# A nanobody against a DUF469 family protein

Target, a DUF469 family protein from an Acidobacteriota bacterium: MGMVKSKLKRRLRKKFHLGEFQEFGFDVSVNFKKGNGEIQFDKFWNAFIGEIEKNGLVCGGGGDYNGWQVFVTSERKFASPTSSDKERIRIWLESCFEVENCKVGEFLDAWNDPKWNY

Starting nanobody, numbered sequentially: QVQLQESGGGLVQAGGSLRLSCAASGNTFRILRMGWYRQAPGKEREFVAGIILRHQRYADSVKGRFTISRDNAKNTVYLQMNSLKPEDTAVYYCAATLFFRQPAYWGQGTQVTVSS

All structures and binding effects described here are computed predictions, not measurements.

## CDR2 and its neighbouring loops

Upon p.Leu53Ile + p.Arg54His + p.Arg57Lys + p.Phe99Ile, the complex is predicted to form less readily. In the starting design, our first baseline, Leu53 and Phe99 rest on the target's glycine-rich strand (Cys59 to Gly63), Arg54 pairs with target Glu23, and Arg57 packs against target Trp111 and Trp116. The mutant has no reliable pose, and no single mutation can be blamed.

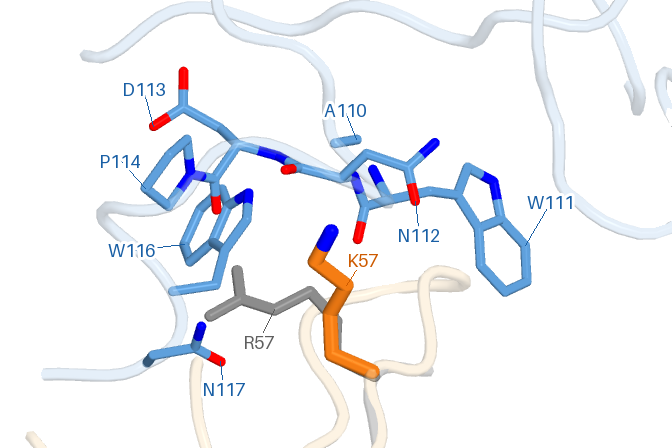
p.Arg57Lys laid onto the earlier pose near target Trp111 and Trp116, with the old side chain gray, the new orange and target residues blue. Dashes in these pictures mark polar contacts in a single prediction; the text goes by what most predictions agree on, which may be fewer bonds.

The p.Leu32Ala mutant is predicted to bind more strongly than the baseline. In CDR1, Leu32 lies against target Gly60 and Phe71; alanine meets Gly61 instead, and binder Arg33 gains packing on target Trp116. Glycines leave a flat surface, which a small side chain probably lets the loop approach more closely. This becomes the baseline.

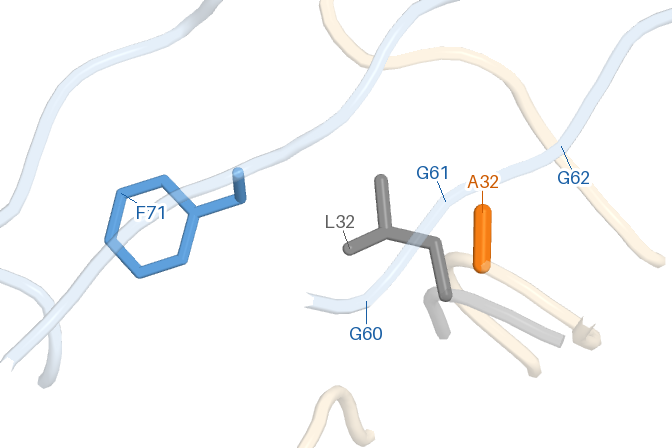
p.Leu32Ala beside target Gly60, Gly61 and Phe71.

## Position 57 and the target's C-terminal loop

Introduced into this binder, p.Arg57Asp + p.Arg101Pro is a large predicted setback. Arg57 hydrogen-bonds to the backbone of target Asp113 and packs on Trp116, while Arg101 in CDR3 has no stable partner. No dependable pose emerges. Aspartate is short and cannot donate that bond, but proline may also distort CDR3.

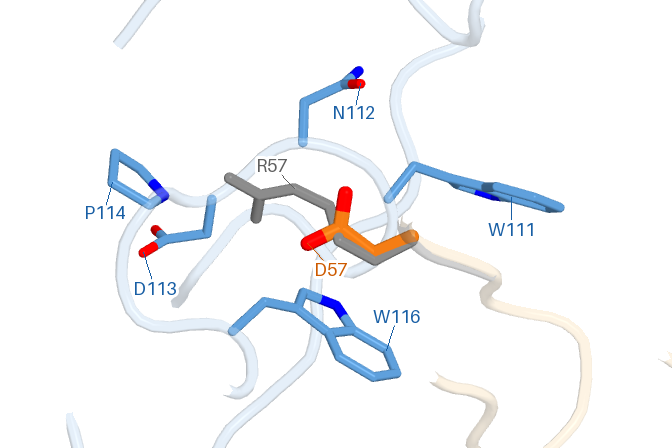
p.Arg57Asp laid onto the earlier pose near target Asp113 and Trp116.

With p.Arg30Thr + p.Arg57Glu + p.Leu98Val + p.Arg101Ile, the modelled binder holds the target far less firmly. Besides Arg57, this removes Arg30, which contacts target Trp45 and the Cys59 backbone; Leu98 and Arg101 contribute little contact. Again the pose is unresolved. An acid near target Asp113 is one suspect among four.

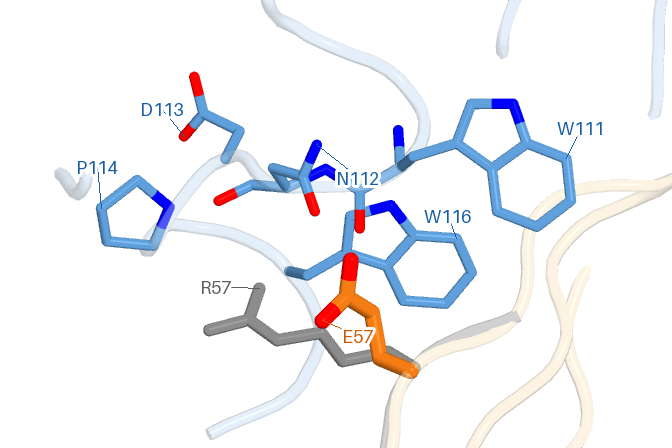
p.Arg57Glu laid onto the earlier pose near target Asp113 and Trp116.

Against the baseline, p.Arg57Lys alone is predicted to be far weaker, with no trustworthy pose. Positive charge is therefore not enough here. This arrangement may need arginine's flat guanidinium group to reach the target's Asp113 backbone while lying against Trp116. The baseline still carries only p.Leu32Ala.

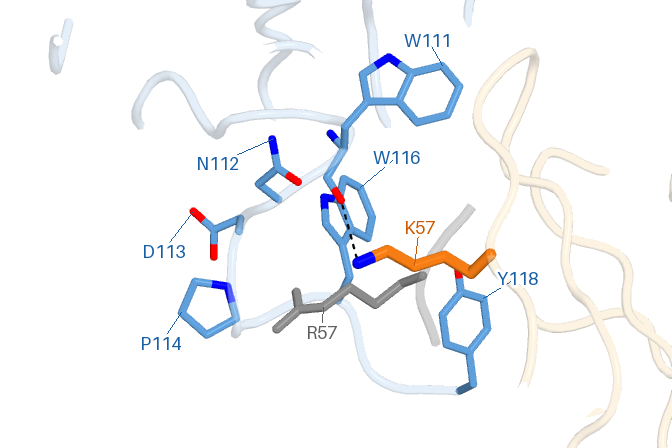
p.Arg57Lys near target Asp113 and Trp116.

## The three CDRs across the target's loops

For p.Ile52Leu + p.Arg101Glu + p.Gln102Asp + p.Pro103Phe, the prediction is an improvement. Ile52 touches target Phe71 and Trp116, whereas leucine keeps only Phe71. The three CDR3 positions, previously unengaged, now reach the target's tail: Asp102 forms a salt bridge with Lys115 and a backbone hydrogen bond to Tyr118, while Glu101 and Phe103 brush Lys115 and Tyr118, respectively.

The pose shifts, and framework Tyr37 bonds to the target's Trp116 backbone. Acidic residues plausibly suit the nearby lysine, though the credit is shared. All four mutations enter the baseline.

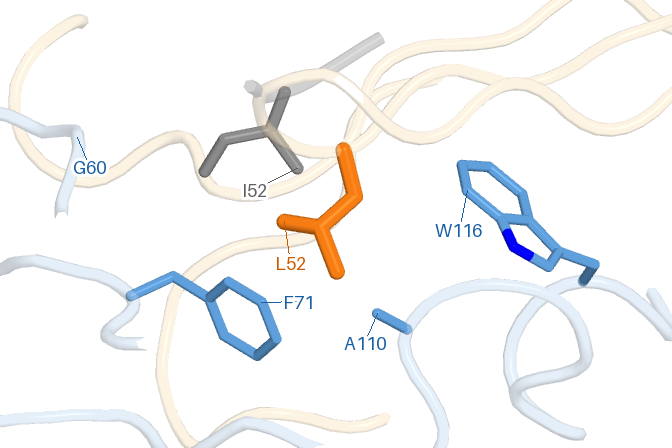
p.Ile52Leu near target Phe71 and Trp116.

Upon p.Arg54His, the complex is expected to form far less readily. Arg54 in CDR2 hydrogen-bonds to the backbone of target Ser74; histidine only grazes that residue and its neighbours. The pose moves, and binder Phe29 leaves target Gly62 and Gly63. Histidine, shorter and mostly neutral, probably cannot anchor the loop.

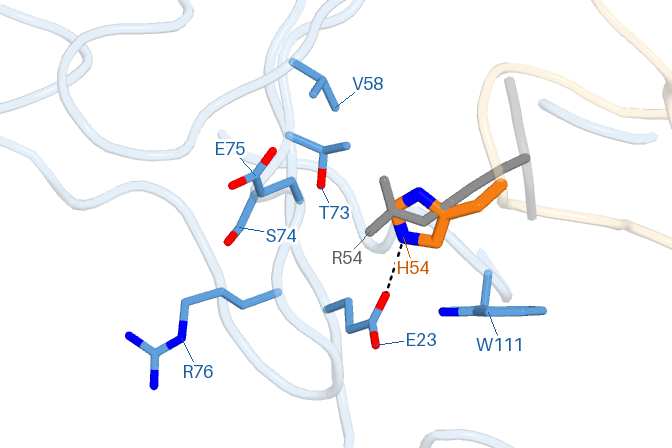
p.Arg54His near target Glu23 and Ser74.

The p.Arg30Ser + p.Thr97Val mutant has stronger predicted binding than the baseline. In the current pose Arg30 scarcely reaches target Gln69, but with serine the CDR1 backbone hydrogen-bonds to that of target Gly62. In CDR3, valine replaces threonine's hydroxyl with a methyl, turning a glancing contact with target Tyr118 into packing on both Trp116 and Tyr118. Binder Arg33 also gains a salt bridge with target Asp27. Either mutation could be responsible, and both are kept.

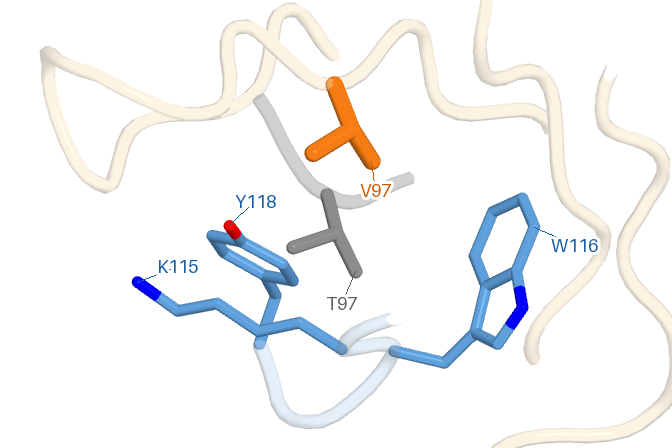
p.Thr97Val beside target Trp116 and Tyr118.

Introduced into this baseline, p.Arg57Lys is a predicted improvement and is carried forward. Arginine and lysine both bond to the backbone of target Asn112 and pack on Trp116, so the contacts do not explain the gain. The same mutation was very damaging when position 57 bonded to target Asp113, suggesting that its effect depends on the surrounding pose.

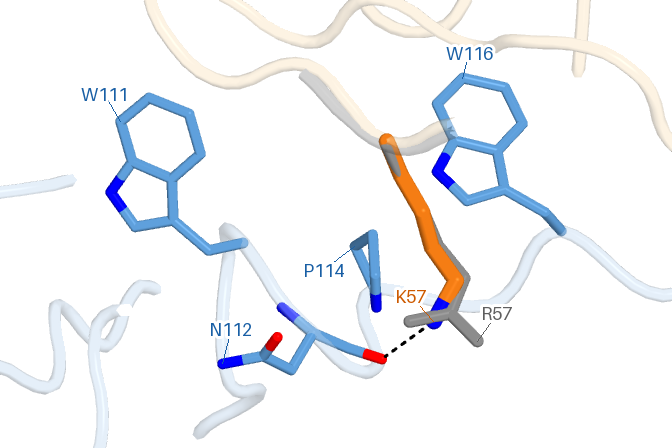
p.Arg57Lys near target Asn112 and Trp116.

## Around target Asp27, Trp116 and the glycine-rich strand

With p.Ser30Arg + p.Arg33His + p.Leu53Val + p.Phe100Trp, the modelled binder holds the target far less firmly. Arg30 trades serine's bonds to target Gly61 and Gly62 for one to Cys59, and His33 lacks the salt bridge to target Asp27. Val53 keeps its contact with target Cys59. Trp100 moves to target Gln69, abandoning the patch that phenylalanine covers: Asp27, Val28, Ser29, Lys103 and Gly105. Any of these losses could matter.

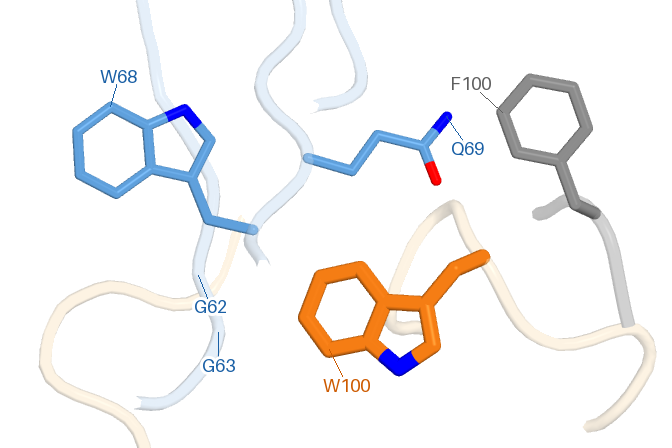
p.Phe100Trp near target Gln69, with the old binder laid onto the new pose.

Against the baseline, p.Gly35Tyr is predicted to be weaker. Gly35, at the end of CDR1, hardly contacts target Trp116, whereas tyrosine packs on it and hydrogen-bonds to it. However, binder Ser30, Arg33 and Arg54 lose bonds to the target backbone at Gly62, Pro114 and Arg76, respectively. The added ring seems to displace contacts worth more than those it makes.

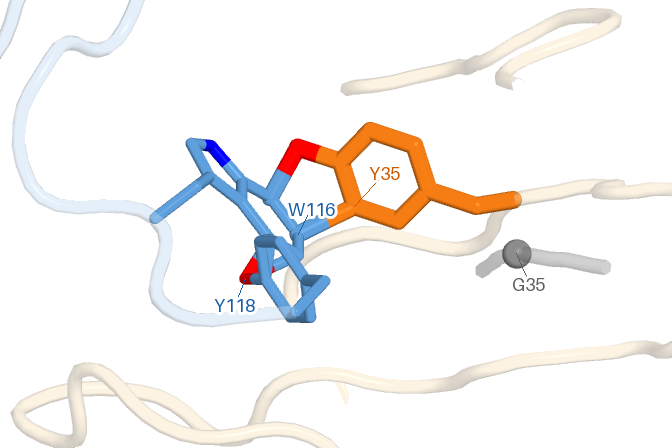
p.Gly35Tyr beside target Trp116 and Tyr118.

For p.Asn27Thr + p.Phe99Leu, the prediction is a neutral change, and the baseline stands. Binder position 27 only skims target Gly63 with either residue. In CDR3, Leu99 retains phenylalanine's packing on target Asp27 and Lys115 but misses Leu108, suggesting that an aromatic ring is dispensable here.

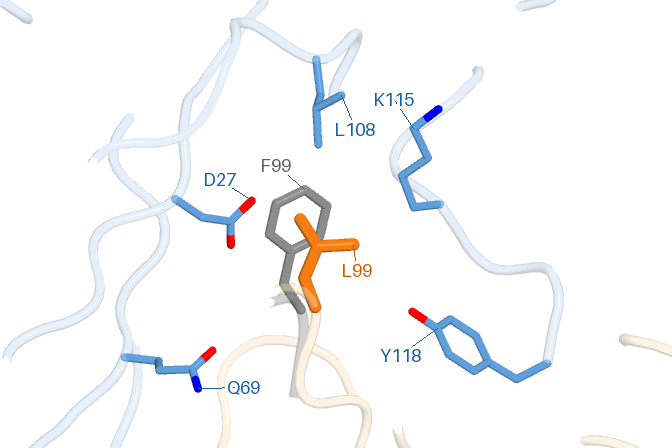
p.Phe99Leu near target Asp27, Leu108 and Lys115.

Upon p.Ser30Gln + p.Ile31His + p.Arg33Gln + p.Met34Ile, the complex is predicted to form far less readily. The pose shifts, and His31 makes new contacts with target Trp45, Ile49, Cys59 and Gly61. Yet Gln30 and Ile34 have no lasting partner, and neutral Gln33 loses arginine's hold on target Asp27, Pro114 and Trp116. The gains at one CDR1 position apparently cannot offset the losses around it.

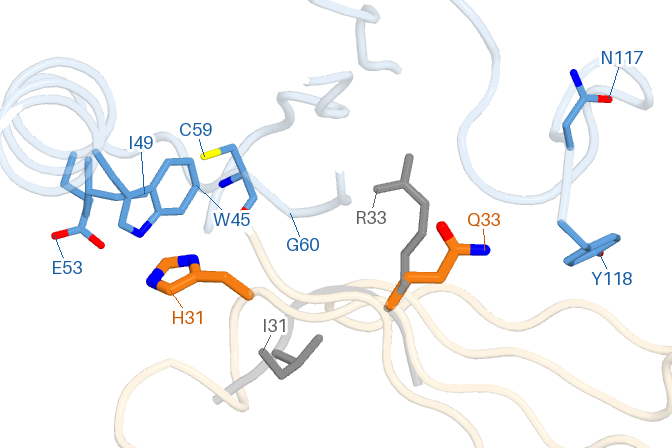
p.Arg33Gln and p.Ile31His near target Trp45, Ile49 and Tyr118, with the old binder laid onto the new pose.

The p.Leu52Tyr mutant is expected to bind far more weakly than the baseline and has no credible pose. Leu52 in CDR2 packs against target Phe71 and Pro114. This nonpolar site has accommodated isoleucine and leucine, but probably lacks room for a rigid ring with a hydroxyl.

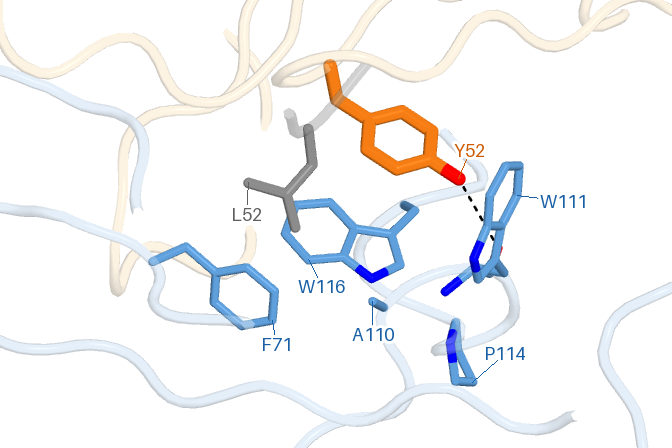
p.Leu52Tyr near target Phe71 and Pro114.

Introduced into this binder, p.Gly50Phe is a predicted setback. Gly50 in CDR2 lies just within reach of target Trp116. Phenylalanine packs on target Trp111, but binder Arg33 loses target Asp27 and Pro114, and Ser30 loses its backbone pairing with target Gly62. As at position 35, bulk appears to unseat CDR1.

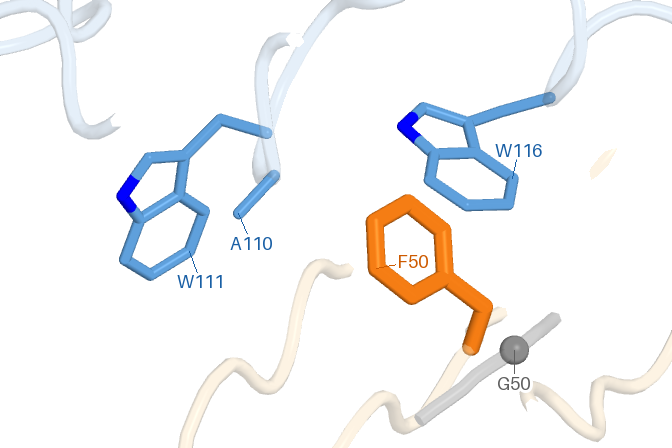
p.Gly50Phe near target Trp111 and Trp116.

With p.Thr28Met + p.Phe29Tyr + p.Glu101Tyr + p.Ala104Val, the modelled binder holds the target less firmly. Met28 loses threonine's faint contacts, and Tyr29 leaves target Phe41 to lie along Gly62 to Asp64. Tyr101 exchanges a hydrogen bond to target Gln69 for contacts with Leu108, Asp113, Lys115 and Tyr118, while Val104 packs on target Tyr118. Binder Ser30 and Arg33 again lose backbone bonds, which may outweigh the extra CDR3 packing.

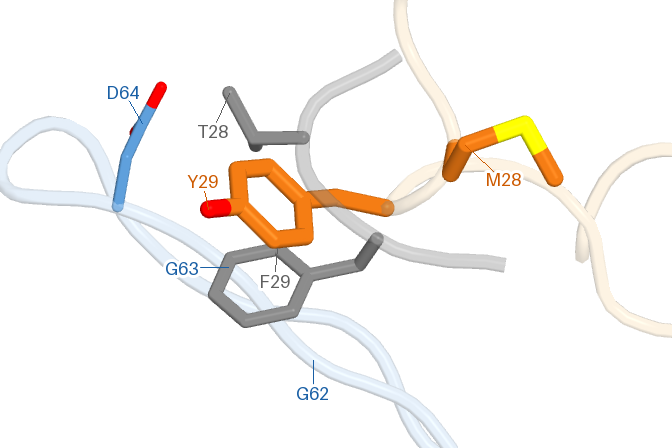
p.Phe29Tyr and p.Thr28Met near target Gly62 to Asp64, with the old binder laid onto the new pose.

## The whole interface

The best design carries p.Arg30Ser + p.Leu32Ala + p.Ile52Leu + p.Arg57Lys + p.Thr97Val + p.Arg101Glu + p.Gln102Asp + p.Pro103Phe. It has a confidently modelled interface and is predicted to bind far better than the start.

Final sequence: QVQLQESGGGLVQAGGSLRLSCAASGNTFSIARMGWYRQAPGKEREFVAGILLRHQKYADSVKGRFTISRDNAKNTVYLQMNSLKPEDTAVYYCAAVLFFEDFAYWGQGTQVTVSS

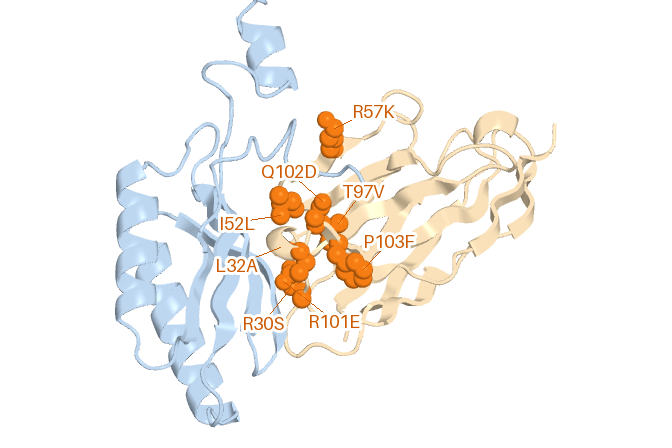
The final complex, with the target pale blue, the binder pale orange and side chains that differ from the start as orange spheres.

The predictions favor small residues at binder positions 30 and 32, along the target's glycine-rich strand. They favor long, basic hydrogen-bond donors at 33 and 54, where arginines pair with target Asp27 and Glu23, and at 57, where the choice of arginine or lysine depends on the pose.

Target Trp116 and Tyr118 are best met by binder Val97 and the framework aromatics Tyr37, Phe47 and Trp106, with acidic residues nearby in CDR3. Binder position 52 suits an aliphatic side chain against target Phe71, and Phe100 covers the patch around target Val28, while 99 appears to accept phenylalanine or leucine.

The predictions argue against histidine at binder position 54, aromatic rings at 35, 50 and 52 and, less certainly, acids at 57. Added packing is not favored when it costs the backbone hydrogen bonds made by binder Ser30 and Arg33.